Biochemist: The target is 4a-hydroxytetrahydrobiopterin dehydratase from Gammaproteobacteria: MQLPTIHESWRLERNATGLARQFSFESYSQTRRFLDALADLSEREGYYPNLNFNRTQVNVGIEADAKTLGSKEYGFAAQTDTLISDRLVDEGE

The starting nanobody, numbered sequentially like the target, is: QVQLVETGGGLVQPGGSLRLSCTASGFTSSDSLYTWYRQAPGKQRELVAVIFGSKGFTNYTDSVRGRFTISRDNTKNMVYLQMNSLKPEDTAVYYCNVEFTDSWGQGTQVTVSS

Computed backbone of the complex, before any changes:
């Protein structure tokens, strides 16, 4: 079964039942835009990751519901990866 | 300038409940990120709970997950912390914050003791 490609910074954790990645930003404004985008993604997908964050760092944890990681979890990770692209940059250039 | 006022603390027995309130003033965001922190004597201030986003996304530190609930009222610029199943380890001064500002209120003391 093919799984979506995810960024190399995602780590397998908890006996391969979880994925975790730390995202780092240059400012709180960038961090906040990422958090808001992640919240919107979570609502659209009906999946709510574990978050631990401060002004410039967000740790995102994705946990399989007592089973193995599958296309849902890898899909969510892949969509999270896209949130750090150009949409976090000021468009007024 | 942001001003934060915490209320609702008190002395409770283990297993009891308290509801903390925080009023935020001096800013104009309807979708503000609110946090609760706590600081026990001799320890650093630690994050307890956060609420953010247009739909009210919440997250908690592991030691309170399932026992504490953060909520907010955007129309009144208020944030709350419902604390259930309180333990002696929850004894601390509790502080709210908005948008990770450097402004802090006086906090509200929560003491869990038999």
């Amino acid at each position: 079964m093919q799984l979506p490609t995810i960024h190399e910074s995602w780590r397998l954790e908890r006996n391969a039942t979880g994925l975790a990645r730390q995202f780092s930003f240059e400012s709180y404004s960038q961090t906040r835009r990422f958090l808001d985008a992640l919240a919107d993604l979570s609502e659209r997908e009906g999946y709510y990751p574990n978050l631990n964050f401060n002004r410039t760092q967000v740790n995102v944890g994705i946990e399989a519901d007592a089973k193995t990681l599958g296309s849902k979890e890898y899909g969510f990770a892949a969509q999270t990866d896209t949130l750090i692209s150009d949409r976090l940059v000021d468009e007024g250039e | 300038q942001v001003q934060l006022v915490e209320t609702g603390g008190g002395l409770v027995q283990p297993g009891g409940s308290l509801r903390l309130s925080c009023t935020a003033s001096g800013f104009t965001s309807s979708d503000s990120l609110y946090t609760w922190y706590r600081q026990a004597p001799g320890k650093q201030r630690e994050l307890v709970a956060v609420i953010f986003g247009s739909k009210g996304f919440t997250n908690y530190t592991d030691s309170v997950r399932g026992r504490f609930t953060i909520s907010r009222d955007n129309t009144k610029n208020m944030v709350y912390l419902q604390m259930n199943s309180l333990k002696p380890e929850d004894t601390a001064v509790y502080y709210c914050n908005v948008e990770f500002t450097d402004s802090w209120g006086q906090g509200t003391q929560v003491t869990v003791s038999s």

Structural biologist: All structures and binding outcomes here are computed predictions, not measurements.

Biochemist: What do Gly53 to Tyr and Phe57 to Ser, in the binder's CDR2, do to binding?

Structural biologist: They impair predicted binding. Gly53 only grazes the target, whereas Phe57 lies against its Ala39, Ser42, Tyr48, Pro49 and Leu51. The variant has no reliable pose; losing the ring may be why, but the mutations aren't separated.

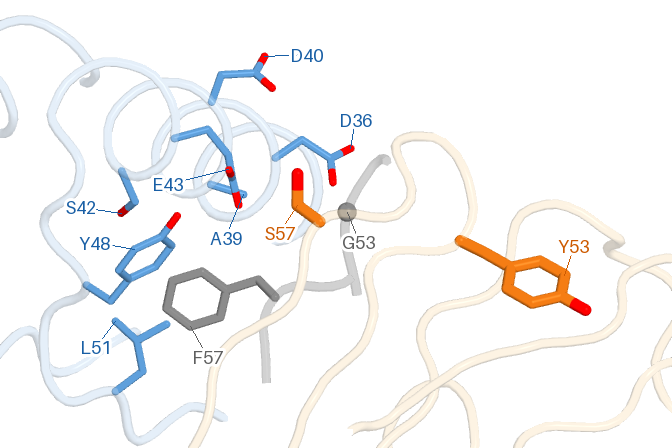
Gly53 to Tyr and Phe57 to Ser, old side chains gray and new orange, with target residues including Asp36, Ala39 and Tyr48 in blue. Only one of the repeated predictions is pictured each time, with dashes for its possible hydrogen bonds; the text follows the consensus of the predictions, so the two can differ.

Biochemist: Would Phe57 to Leu with Glu99 to Arg tighten or loosen the grip?

Structural biologist: Loosen it greatly, the model predicts, leaving no dependable pose. Glu99, in CDR3, hydrogen-bonds to target Tyr28 and forms a salt bridge with target Arg32. Arginine could repel that partner, and leucine may cover less surface than Phe57.

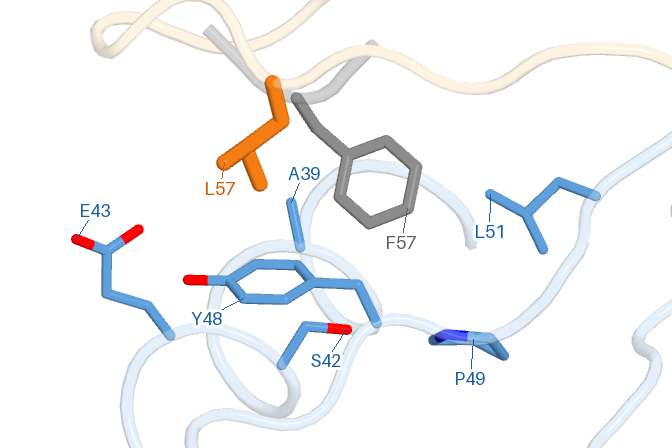
Phe57 to Leu, near target Ala39, Tyr48 and Leu51.

Biochemist: Should Glu99 to Tyr alone bind worse than the running best?

Structural biologist: Yes, it is predicted to be far worse than the starting design, and cannot be placed confidently. Tyrosine is bulky and neutral, suggesting that the charge pairing with target Arg32 matters.

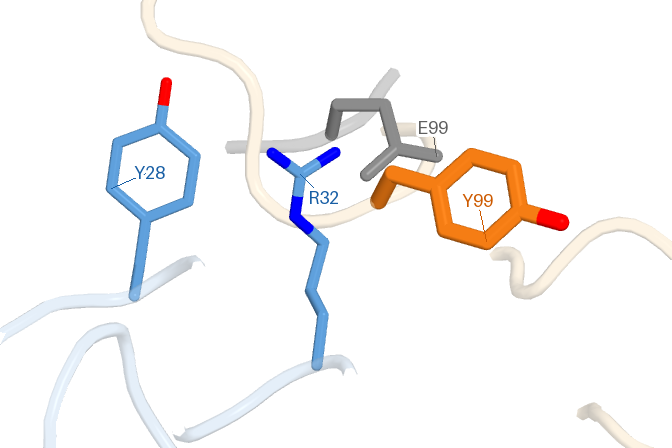
Glu99 to Tyr, beside target Tyr28 and Arg32.

Biochemist: How do you rate Lys55 to Phe with Phe100 to Leu?

Structural biologist: Beneficial in the prediction, so both carry forward. In CDR3, Leu100 keeps the ring's contacts with target Tyr28, Phe53, Asn54 and Arg55, including a backbone hydrogen bond to Arg55. In CDR2, Lys55 rests on target Glu43, while Phe55 just brushes target Asp40. Binder Thr35 gains packing, but Phe52 loses some and Asn59 loses a hydrogen bond, so the contacts don't clearly explain the gain.

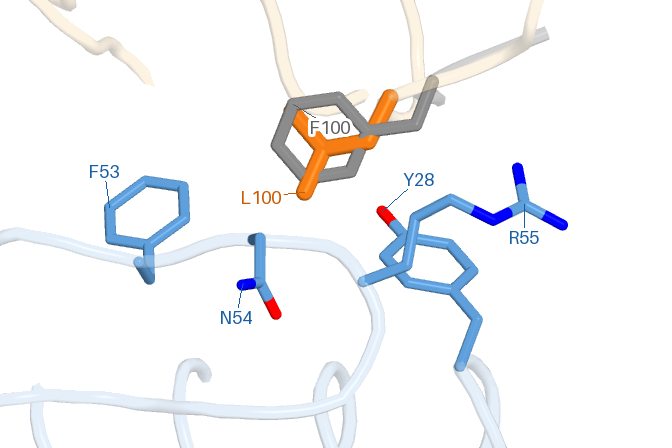
Phe100 to Leu, among target Tyr28, Phe53, Asn54 and Arg55.

Biochemist: What would you anticipate from Leu100 to Gln with Asp102 to Ser?

Structural biologist: A steep decline in predicted binding, with no trustworthy pose. Binder Asp102 makes no steady contact, so I suspect the polar glutamine, which replaces a hydrophobic side chain against two target aromatic rings.

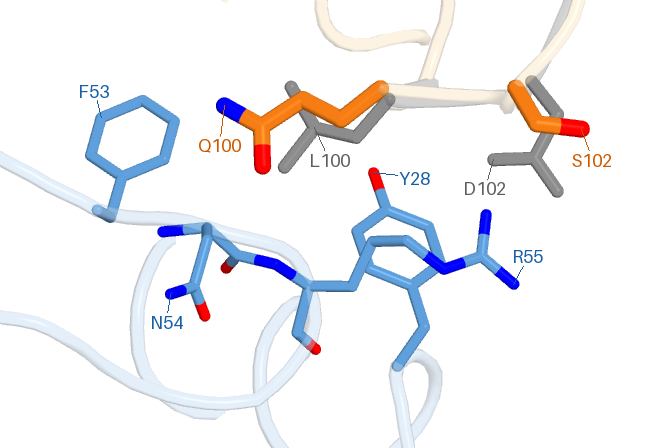
Leu100 to Gln and Asp102 to Ser, overlaid on the earlier pose, near target Tyr28 and Phe53.

Biochemist: Does Leu33 to Arg, in CDR1, favor or disfavor binding?

Structural biologist: It strongly disfavors modelled binding, and no convincing pose emerges. Leu33 sits against target Arg32 and Phe53, so arginine would probably spoil nonpolar packing and bring two positive charges together.

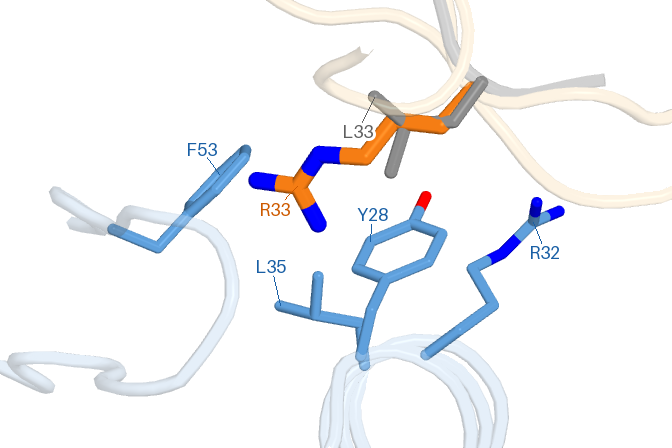
Leu33 to Arg, overlaid on the earlier pose, near target Arg32 and Phe53.

Biochemist: What does Leu100 to Ile do?

Structural biologist: It severely impairs predicted binding, leaving the pose uncertain. Isoleucine is similarly hydrophobic but branches closer to the backbone, so shape seems to matter beside target Tyr28 and Phe53.

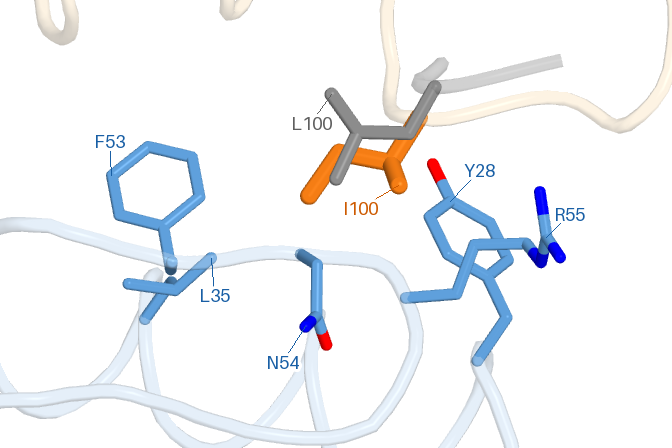
Leu100 to Ile, among target Tyr28, Leu35, Phe53 and Arg55.

Biochemist: Would Asp31 to Asn with Ser54 to Arg tighten or loosen the grip?

Structural biologist: Tighten it, by prediction, and both join the running best. In CDR1, Asn31 keeps the backbone hydrogen bond to target Arg32. In CDR2, Ser54 has no steady partner, but Arg54 reaches target Asp40 to form a salt bridge. Binder Asn59 also regains its hydrogen bond. The bridge is a plausible cause, though neither mutation is tested alone.

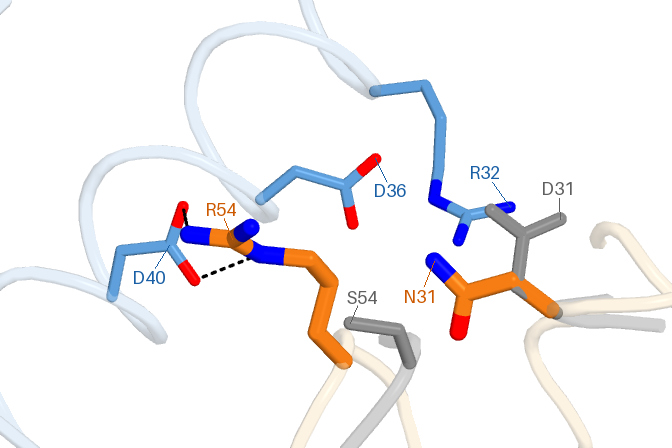
Asp31 to Asn and Ser54 to Arg, with target Arg32, Asp36 and Asp40.

Biochemist: Should the Phe57 to Ala variant bind worse than that new running best?

Structural biologist: Yes, it is expected to. Of the broad target patch under the ring, alanine only grazes Ala39, which suggests this position needs bulk.

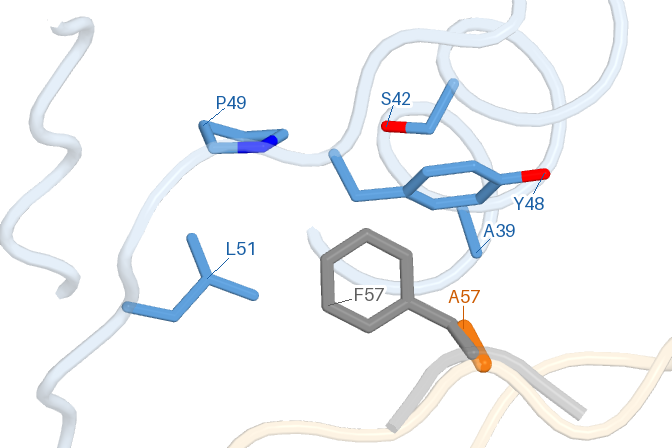
Phe57 to Ala, facing target Ala39, Ser42, Tyr48, Pro49 and Leu51.

Biochemist: Rate Leu33 to Tyr with Leu100 to Glu.

Structural biologist: Very harmful, the model suggests, with no reliable placement. Both leucines touch target Phe53. Tyrosine may crowd that surface, and burying glutamate's charge is costly, so either could be responsible.

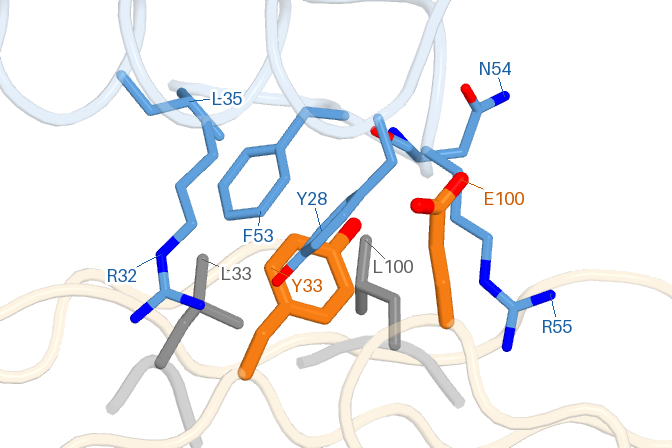
Leu33 to Tyr and Leu100 to Glu, near target Tyr28, Arg32 and Phe53.

Biochemist: What would you anticipate from Leu100 to Asp alone?

Structural biologist: A large decline in computed binding, again without a dependable pose. A short, charged side chain probably cannot replace leucine's packing against target Tyr28 and Phe53.

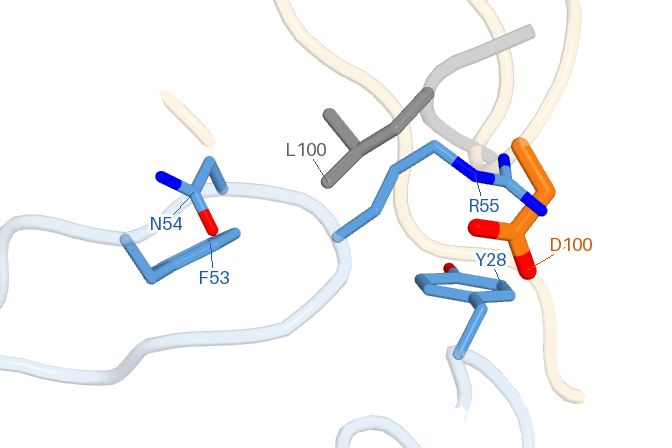
Leu100 to Asp, overlaid on the earlier pose, beside target Tyr28 and Phe53.

Biochemist: Does Asn59 to Ile, in CDR2, favor or disfavor binding?

Structural biologist: It favors predicted binding and is carried forward. Asn59 touches target Leu51 and hydrogen-bonds to its backbone. Isoleucine gives up that bond but lies against both Leu51 and target Phe53, while binder Val50 loses contact with that ring. Hydrophobic packing seems to be worth more here than the polar bond.

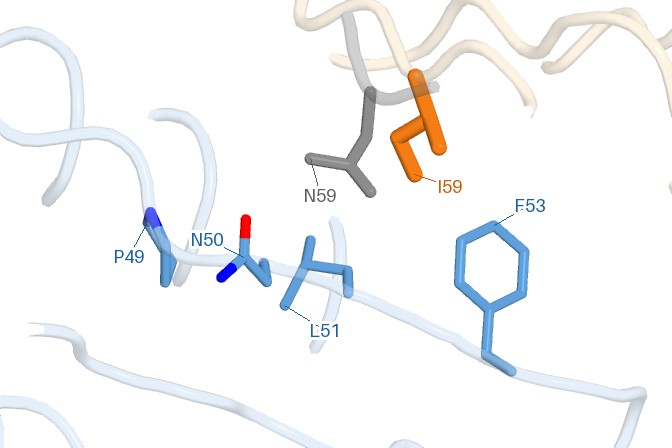
Asn59 to Ile, near target Leu51 and Phe53.

Biochemist: Explain what Arg54 to Val with Leu100 to Ile does.

Structural biologist: It greatly impairs modelled binding. Valine loses the salt bridge to target Asp40. Ile100 keeps its contacts with target Phe53 and Arg55 but loses Tyr28 and Asn54. Isoleucine alone is damaging in the earlier trial, so valine's share is unclear.

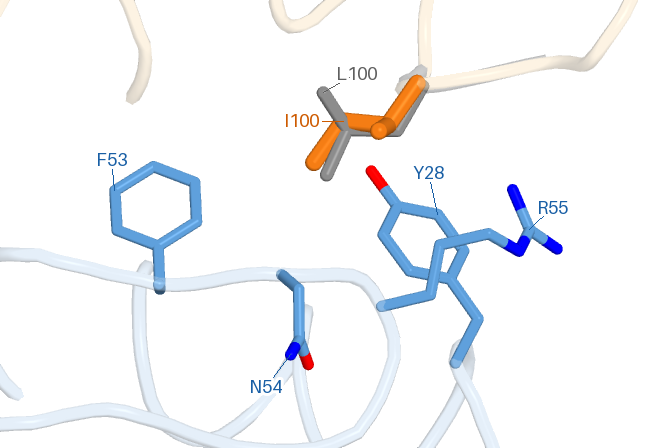
Leu100 to Ile, with target Tyr28, Phe53, Asn54 and Arg55.

Biochemist: Would Ser32 to Gly, in CDR1, tighten or loosen the grip?

Structural biologist: Neither, according to the prediction, so the running best keeps serine. Both residues merely skim target Arg32, apparently leaving little to gain or lose.

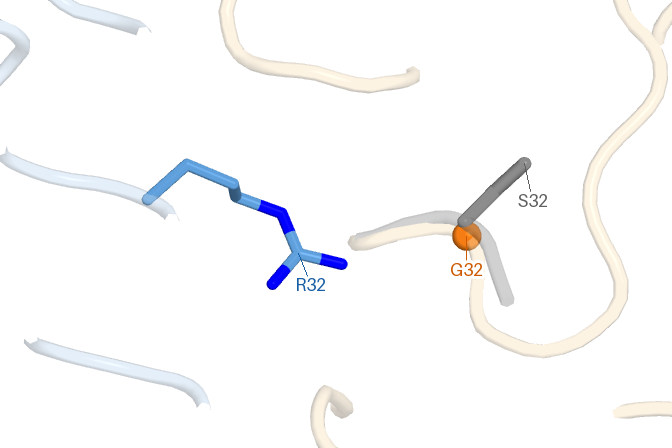
Ser32 to Gly, beside target Arg32.

Biochemist: Should Ser32 to Tyr with Arg54 to Gly bind worse than the running best?

Structural biologist: Yes, far worse in the model. Tyr32 still only skims target Arg32, while glycine removes the bridge to target Asp40. Binder Phe52 and Phe57 also lose target Leu51 and Pro49, respectively. I suspect the missing arginine, though tyrosine may contribute.

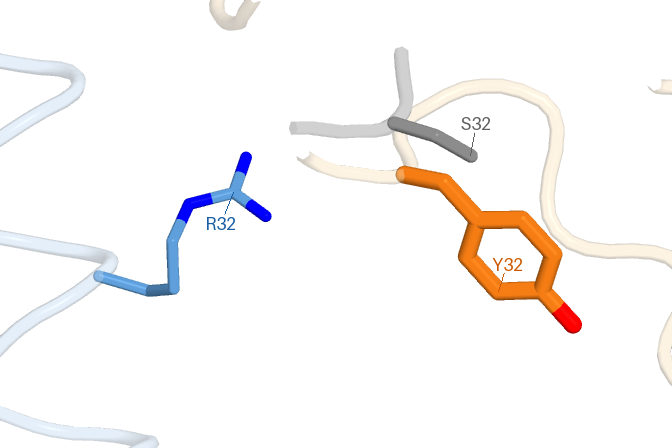
Ser32 to Tyr, beside target Arg32.

Biochemist: How do you rate Glu99 to Met with Leu100 to Asn?

Structural biologist: Very harmful to predicted binding, and the pose becomes uncertain. Methionine cannot form the salt bridge to target Arg32, and asparagine puts a polar amide where leucine meets aromatic rings. This trial cannot separate those effects.

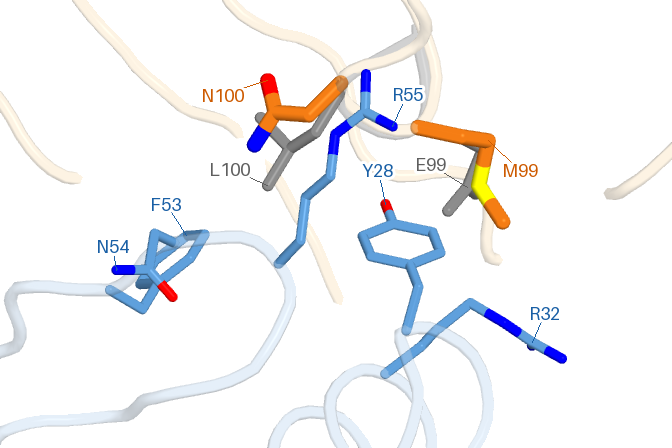
Glu99 to Met and Leu100 to Asn, near target Tyr28, Arg32 and Phe53.

Biochemist: What would you anticipate from Phe52 to Val, in CDR2?

Structural biologist: A sharp predicted decline. The ring rests on target Leu35, Ala39 and Leu51, whereas valine only brushes the target helix at Arg32, Asp36 and Ala39. Binder Ile59 also loses target Phe53. New contacts from binder Val50 and Glu99 apparently cannot make up for the smaller side chain.

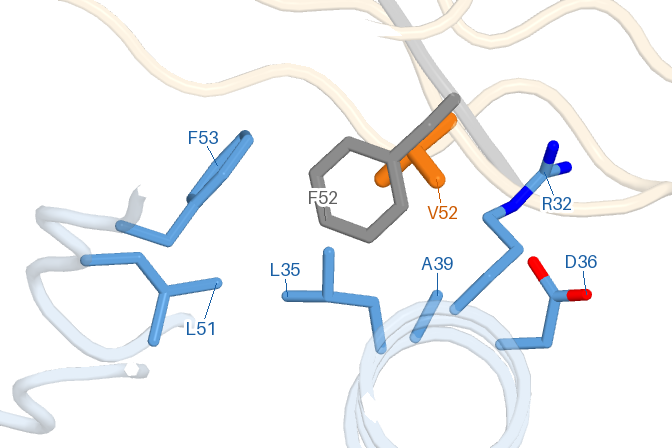
Phe52 to Val, facing target Leu35, Ala39 and Leu51.

Biochemist: Does Ile59 to Thr with Leu100 to Arg favor or disfavor binding?

Structural biologist: It heavily disfavors computed binding. The binder adopts a different pose, with Thr59 against target Ile84 and Ser85, and Arg100 against target Thr82. Replacing two hydrophobic partners of target Phe53 probably undermines the original fit.

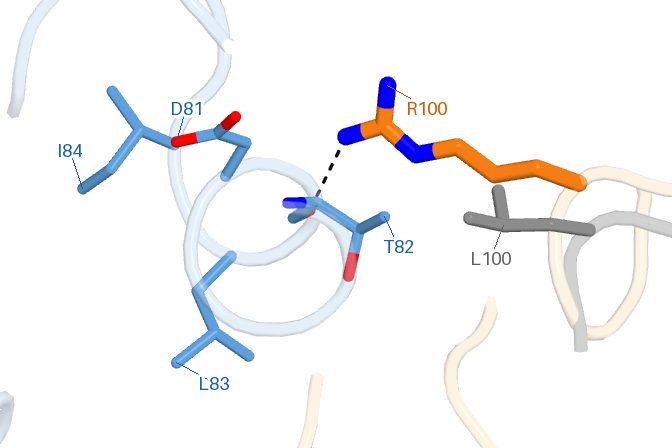
Leu100 to Arg, with the old binder overlaid on the new pose, near target Asp81, Thr82, Leu83 and Ile84.

Biochemist: Which design is best overall?

Structural biologist: The one carrying Asp31 to Asn, Ser54 to Arg, Lys55 to Phe, Asn59 to Ile and Phe100 to Leu. It has a confidently modelled interface and is predicted to bind far better than the start.

Its sequence is: QVQLVETGGGLVQPGGSLRLSCTASGFTSSNSLYTWYRQAPGKQRELVAVIFGRFGFTIYTDSVRGRFTISRDNTKNMVYLQMNSLKPEDTAVYYCNVELTDSWGQGTQVTVSS

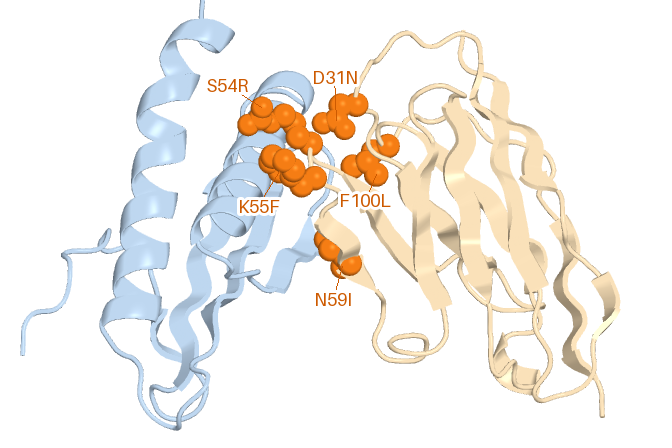
The final complex, target pale blue and binder pale orange, with side chains that differ from the start as orange spheres.

Biochemist: What does this target want from a binder?

Structural biologist: The predictions favor hydrophobic packing supported by salt bridges. On the binder, that means large rings at Phe52 and Phe57 over target Ala39 and Leu51, with aliphatic Leu33, Ile59 and Leu100 around target Phe53. An acidic residue at binder position 99 suits target Arg32, and a long basic one at 54 appears to suit target Asp40.

They argue against shrinking either ring, removing either charge, or putting arginine at binder position 33. Position 100 accepts leucine or phenylalanine, but the variants with polar or charged residues there, and even those with isoleucine, are all predicted to bind far worse.